Designing a minibinder against a response regulator receiver protein

The target is a response regulator receiver protein from Bacteroidota: MSNTKSKEQLNVLLVGNNPIDLSRTEAGLGQIQNHQVTIETAFDLTSILNRLSKFRPNFILLDDNLGSTGLRLIVQALQEHRKTKDIPVTVLKNSNYIDTINVGVMNYVLKHAITGEVLYTAFMNSLKFKRTQQYLQQAYRKRRGQFMRMVRFQD

The starting minibinder is: QTFEDIRELYEKAKQIEDPEEKYKTLDAALDVVADMANKIKEEAPDGDLTEEQAERVERLLKALLILKKATEALFKN

Predicted structure:
């Protein structure tokens, strides 16, 4: 198996309603050297859906300046949408208070700590965790099914 | 040993008050789970497990769920 190139696409959908915060995050994403980074910005659910018609993100960043209610509605919609339900989501948080799980997101980055390294780590960690969970669950389900069939198909 | 690494990190995380440090410690434990699962996946990519591998998968699933719940509790309040 030949070694793959490390220059994969990192297609980021960056959602927020403060242009200074968005610009800071874009600068952080621009520091990432291991991927070809493409960024599309949005500020509400309607603009998100417009972007998704032509843009295929593999990483979604939600700024907490959208507010708890806005975040919850957006996260719920992304989890229900076929094009985004399997795409990792990370919240950019303004404080140490942790409300992101209440909106259905496990990953966050503190806004004061935004760098290319931190954002890239968040992206890679979200893929690794999801893939690990999927493998373990699939293997567990397959083992359980094999046990049931072993009783029926034992010669 | 490796399951001991997960347990040690989890117990360390329980003693940490700072949310950021607690999250990082839980995430390190999740990294160990991911590494161990990847090794099993390399040995059995289609999920046809030996008895020993099946025991390890079950333990990793339990560890993953415990760590996920602890991480969710951190983000909930």
């Amino acid at each position: 198996m030949s070694n793959t190139k490390s220059k994969e696409q990192l297609n980021v959908l960056l959602v927020g309603n403060n242009p200074i915060d968005l610009s800071r995050t874009e600068a952080g994403l621009g520091q990432i050297q291991n991927h070809q980074v493409t960024i599309e910005t949005a500020f509400d659910l309607t603009s998100i859906l417009n972007r998704l018609s032509k843009f295929r993100p593999n990483f979604i960043l939600l700024d907490d300046n959208l507010g708890s209610t806005g975040l919850r509605l957006i996260v719920q919609a992304l989890q229900e949408h076929r094009k985004t339900k399997d795409i990792p989501v990370t919240v950019l948080k303004n404080s140490n208070y942790i409300d992101t799980i209440n909106v259905g997101v496990m990953n966050y980055v503190l806004k004061h700590a935004i760098t290319g390294e931190v954002l890239y780590t968040a992206f890679m960690n979200s893929l690794k965790f999801k893939r690990t969970q999927q493998y373990l669950q699939q293997a567990y389900r397959k083992r359980r099914g094999q046990f049931m069939r072993m009783v029926r198909f034992q010669d | 040993q490796t399951f001991e690494d997960i347990r040690e990190l989890y117990e360390k995380a329980k003693q940490i008050e700072d949310p950021e440090e607690k999250y990082k410690t839980l995430d390190a434990a999740l990294d160990v789970v991911a590494d161990m699962a990847n090794k099993i996946k390399e040995e059995a990519p289609d999920g046809d497990l030996t008895e020993e591998q099946a025991e390890r998968v079950e333990r990793l699933l339990k560890a993953l769920l415990i760590l996920k719940k602890a991480t969710e509790a951190l983000f909930k309040n």

Every structure and effect described here comes from computational prediction, not from measurement.

What does L49→D do to a binder loop residue that rests against the target's A139? It is predicted to weaken binding severely, and the starting design stays. The variant cannot be placed reliably on the target, so its contacts are unknown. A short, charged aspartate is probably a poor substitute for leucine beside a nonpolar methyl group.

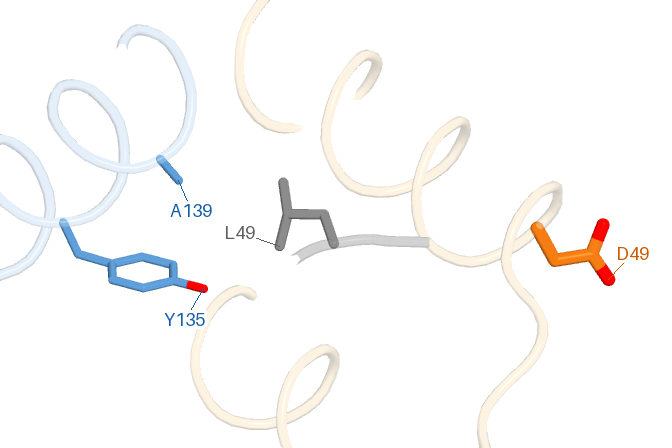
L49→D is overlaid on the earlier pose, with the old side chain gray, the new one orange and target residues Y135 and A139 blue. Only one of the repeated predictions is pictured each time, with dashes for its possible hydrogen bonds; the text goes by what most predictions agree on, which may be fewer bonds.

How does F75→A fare, removing a ring that lies against the target's I101, M106 and Y108? The mutation is predicted to be neutral and is not kept. Alanine only grazes the target's I101, G104 and M106, which suggests that the phenyl ring in the binder's tail contributes little despite its contacts.

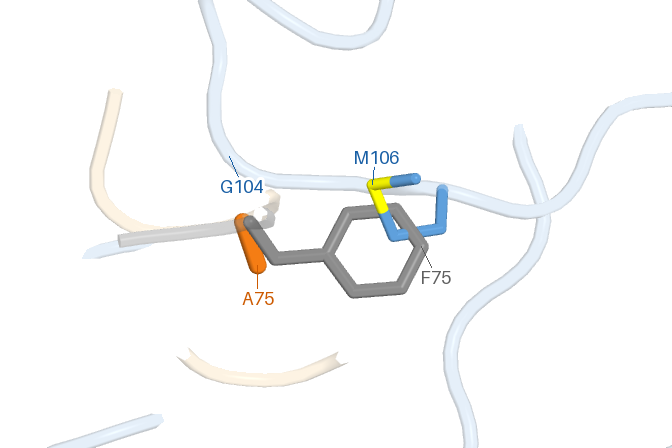
F75→A is shown near target G104 and M106, with the old binder overlaid on the new pose.

What about Y23→Q/K76→S, when Y23 in the binder's second helix hydrogen-bonds to the target's N107 and K76 in the tail has no stable partner? The pair outperforms the start in silico and becomes the best design so far. Q23 hydrogen-bonds to the backbone of target Y108, S76 brushes target I98 and T100, and the binder's V57 gains contact with target Y140. The new backbone bond may help, but neither mutation is tested alone.

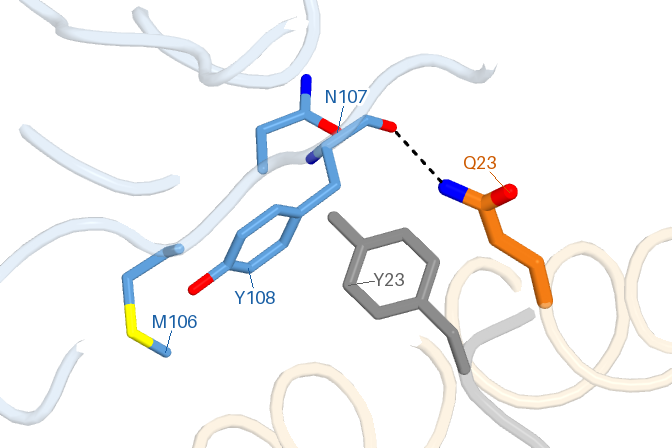
Y23→Q is shown with target M106, N107 and Y108.

The binder's A37 and V57 both touch the target's L136, and V57 also meets Y140, so what follows from A37→E/V57→M? The pair is predicted to be strongly deleterious and is dropped. No dependable bound arrangement emerges. A charge beside leucine, crowding by the longer side chains, or both could be responsible.

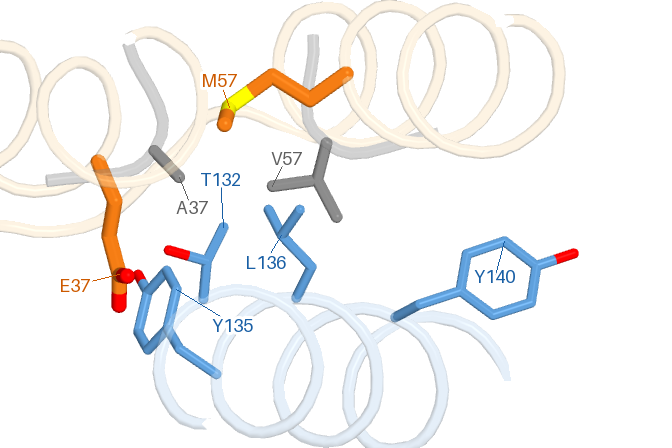
A37→E/V57→M is overlaid on the earlier pose beside target T132, Y135, L136 and Y140.

What happens with L64→F, where the leucine in the binder's third helix contacts the target's F129 and Q133? This step is predicted to strengthen binding and is carried forward. F64 keeps both partners and adds the target's M106 and T132, while the binder's N77 gains a hydrogen bond to the backbone of target I98. The broad ring plausibly spans the space between the target's helix and M106 better than leucine does.

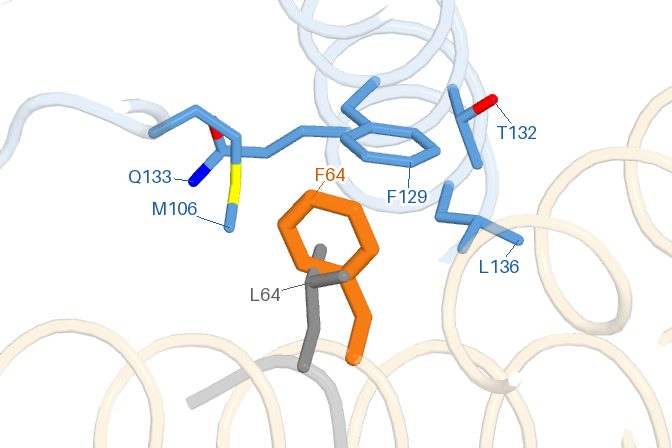
L64→F is shown among target M106, F129, T132, Q133 and L136.

And K41→M/F64→L, which replaces a lysine lying against the target's Y135 and returns that ring to leucine? The variant underperforms in silico, so K41 and F64 stay. M41 still touches Y135 and adds a hydrogen bond to it through its own backbone, but L64 retains only target Q133. Given the previous step, losing the ring is the likely cost, although the effect of M41 is not isolated.

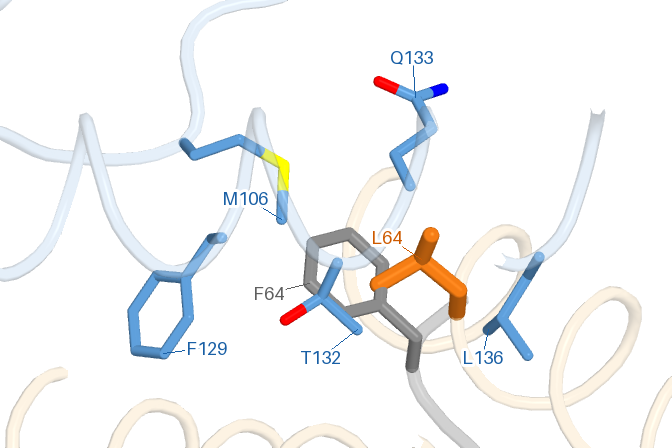
F64→L is shown among target M106, F129, T132, Q133 and L136.

How much does D31→N matter, when the binder's aspartate forms a salt bridge with the target's K128 and touches F129? Predicted binding is essentially unchanged, and D31 is retained. Asparagine hydrogen-bonds to K128 and still meets F129, so a neutral polar group of similar shape seems able to stand in for the charge.

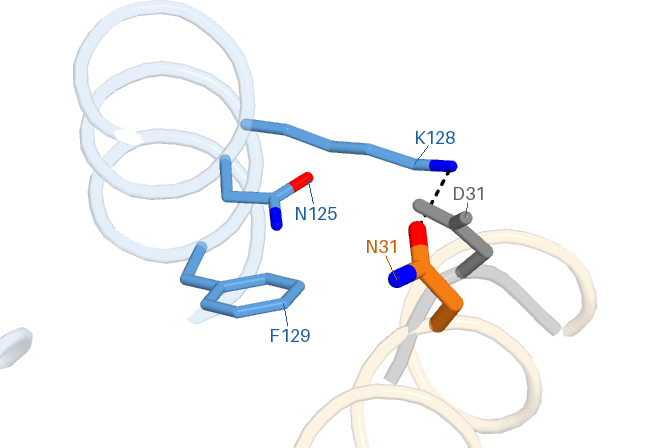
D31→N is shown with target N125, K128 and F129.

What comes of F75→Y, now that the phenylalanine sits against the target's K93, Y108 and L110? It is predicted to strengthen binding greatly and gives the new best design so far. Y75 stays against K93 and Y108, and its backbone hydrogen-bonds to the backbone of target I101. The binder's L30 and T71 also gain contact with target M106, and its E72 with target G104. The hydroxyl has no evident partner, so it may act indirectly by changing how the tail settles.

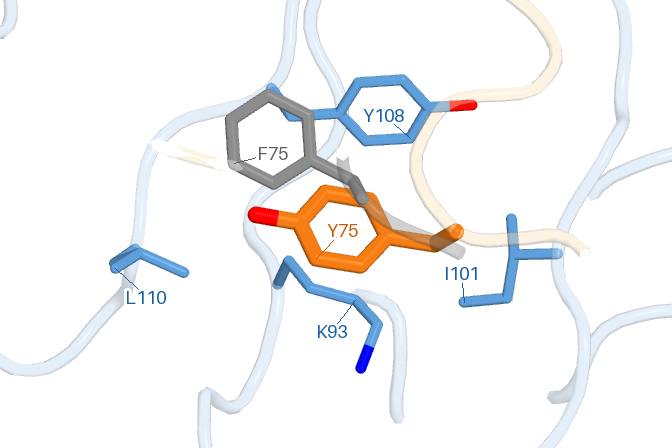
F75→Y is shown with target K93, I101, Y108 and L110.

Where does L30→Q lead, given that this second-helix leucine touches the target's M106 and F129? It underperforms by a wide margin in silico and is set aside. Glutamine keeps F129 but loses M106, and the backbone hydrogen bonds from binder D46 to target K142 and from binder Y75 to target I101 disappear. A polar amide probably suits the greasy methionine and phenylalanine surface poorly.

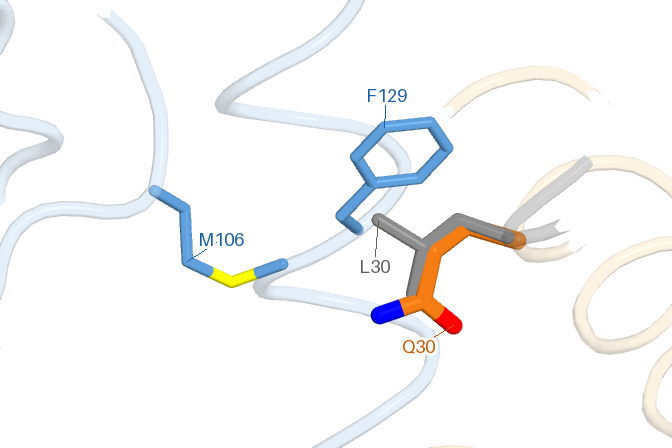
L30→Q is shown beside target M106 and F129.

What is the effect of S76→Y, at a tail serine that only skims the target's T100, I101 and N102? Binding is predicted to weaken sharply, so serine stays. Tyrosine makes only glancing contact with target I98 and I101. Meanwhile the binder's E72 loses its contact with target G104, its L74 leaves target Y108, and its Y75 loses the backbone bond. The extra bulk appears to unseat the tail.

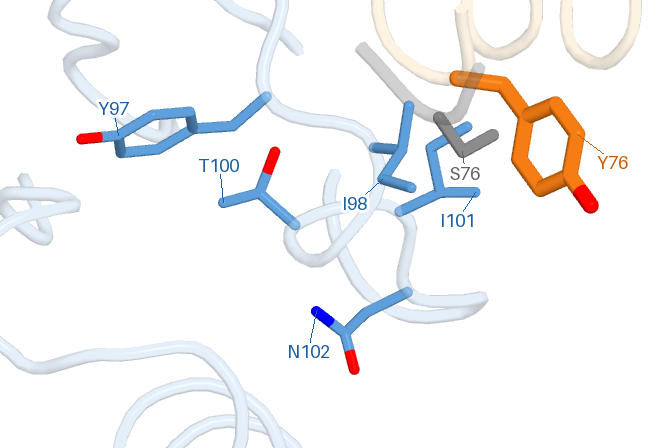
S76→Y is shown with target Y97, I98, T100, I101 and N102.

How does the design respond to K68→V, where the third-helix lysine lies along the target's M106? The mutation is predicted to be highly deleterious and is not adopted. Valine still touches M106, but the binder's L30 and T71 no longer do, and its D27 leaves target F129. A short, branched side chain may disturb the surrounding fit. However, the binder's E72 and Y75 gain contacts, so the size of the loss is not fully explained.

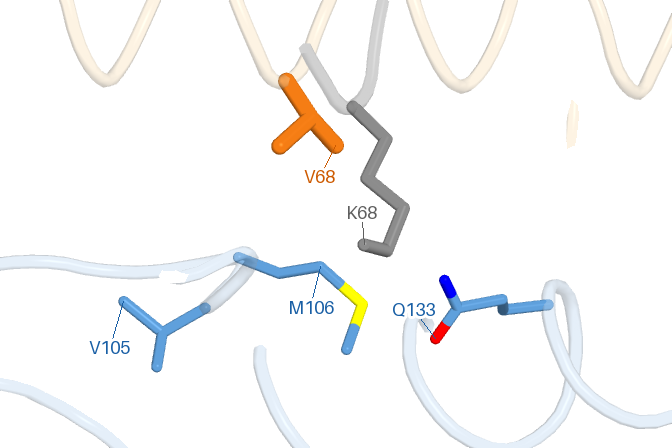
K68→V is shown with target V105, M106 and Q133.

What about reversing a charge with E58→R, at a third-helix glutamate that leans on the target's Y140? This variant falls far behind in silico, and E58 remains. The prediction gives no trustworthy placement, so contacts cannot explain the result. Repulsion from the target's nearby R143 is one possibility.

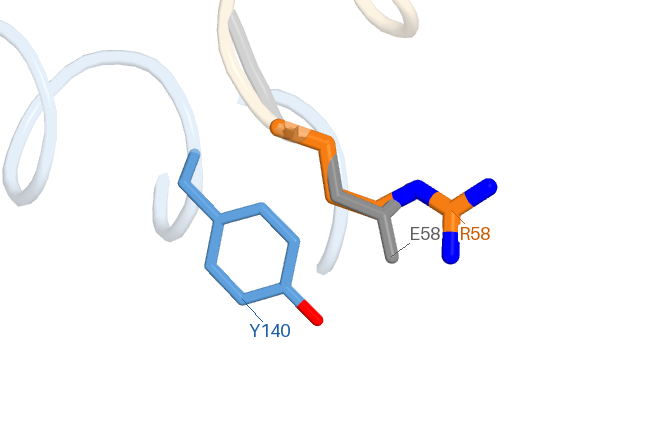
E58→R is overlaid on the earlier pose beside target Y140.

Next door, the binder's V57 nestles among the target's L136, A139 and Y140, so what does V57→D do? A large loss of binding is predicted, and valine is kept. Aspartate hardly reaches L136 and A139, and the backbone bonds made by the binder's D46 and Y75 are lost. This nonpolar patch likely offers a carboxylate nothing in exchange for the water it must shed.

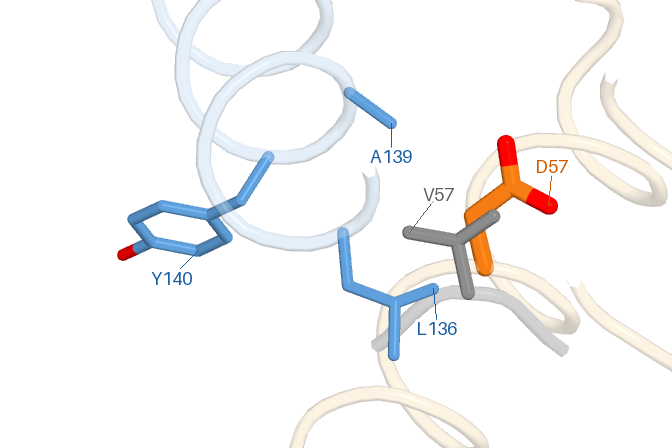
V57→D is shown with target L136, A139 and Y140.

How do two arginines fare in D35→R/L74→R, when D35 has no lasting target contact and L74 rests on the target's Y108? Together they are predicted to be deleterious, and neither is kept. R35 still finds no partner, while R74 stays on Y108 and hydrogen-bonds to the backbone of target M106. The binder's E72 gains contact with M106 but loses its backbone bond to Y108. These mixed changes give no clear cause, and neither mutation can be singled out.

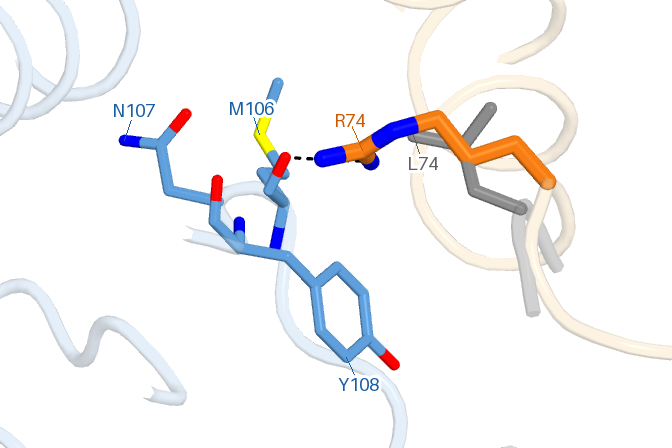
L74→R is shown with target M106, N107 and Y108.

What does Q23→K change, when the glutamine hydrogen-bonds to the target's N107 and the backbone of Y108 while also lying against Y108? It underperforms the best design so far in silico, so Q23 stays. Lysine makes only faint contact with both residues, and the binder's E72, L74 and Y75 each lose an interaction. An amide can both donate and accept hydrogen bonds, whereas lysine's amine only donates, which may explain the poorer match to this strand.

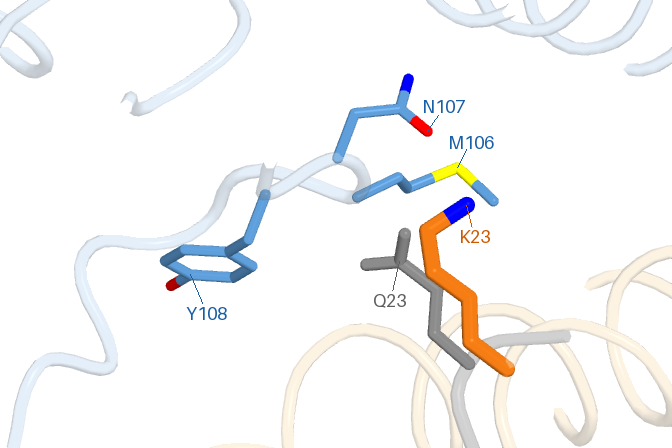
Q23→K is shown with target M106, N107 and Y108.

What does a hydroxyl do in F64→Y, on the ring that contacts the target's M106, F129, T132 and Q133? The step is predicted to be neutral, and F64 is retained. Tyrosine keeps only M106 and Q133. Both rings reach M106 while leucine does not, which hints that this reach is what matters.

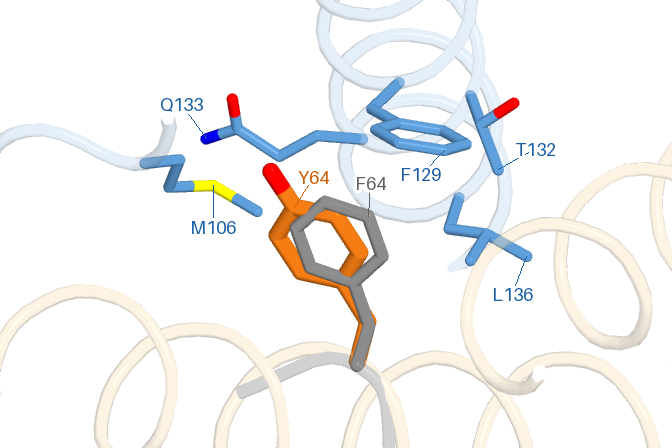
F64→Y is shown among target M106, F129, T132, Q133 and L136.

The best design overall carries Y23→Q/L64→F/F75→Y/K76→S, has a confidently predicted interface and far outperforms the start in silico: QTFEDIRELYEKAKQIEDPEEKQKTLDAALDVVADMANKIKEEAPDGDLTEEQAERVERLLKAFLILKKATEALYSN

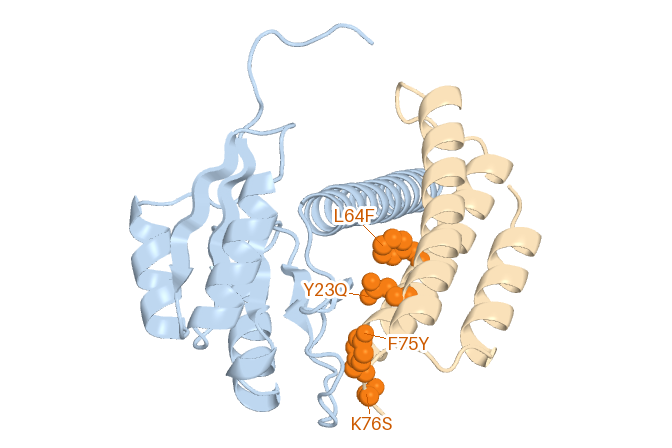
The final complex is shown with the target pale blue, the binder pale orange and the side chains of Y23→Q/L64→F/F75→Y/K76→S as orange spheres.

Against this target, the predictions favor nonpolar side chains along the target's helix and the adjoining M106. On the binder, that means leucine at 30 against target M106 and F129, valine at 57 against target L136, A139 and Y140, and leucine at 49. Position 64 does best with an aromatic ring, either phenylalanine or tyrosine, that reaches target M106.

Along the target's strand and loop, the predictions favor tyrosine at binder position 75, glutamine over lysine at 23, and a small serine over tyrosine at 76. Binder position 31 accepts either aspartate or asparagine opposite target K128. The predictions argue against aspartate at 49 or 57, glutamine at 30, arginine at 58 and valine at 68, and against the pairs A37→E/V57→M and D35→R/L74→R.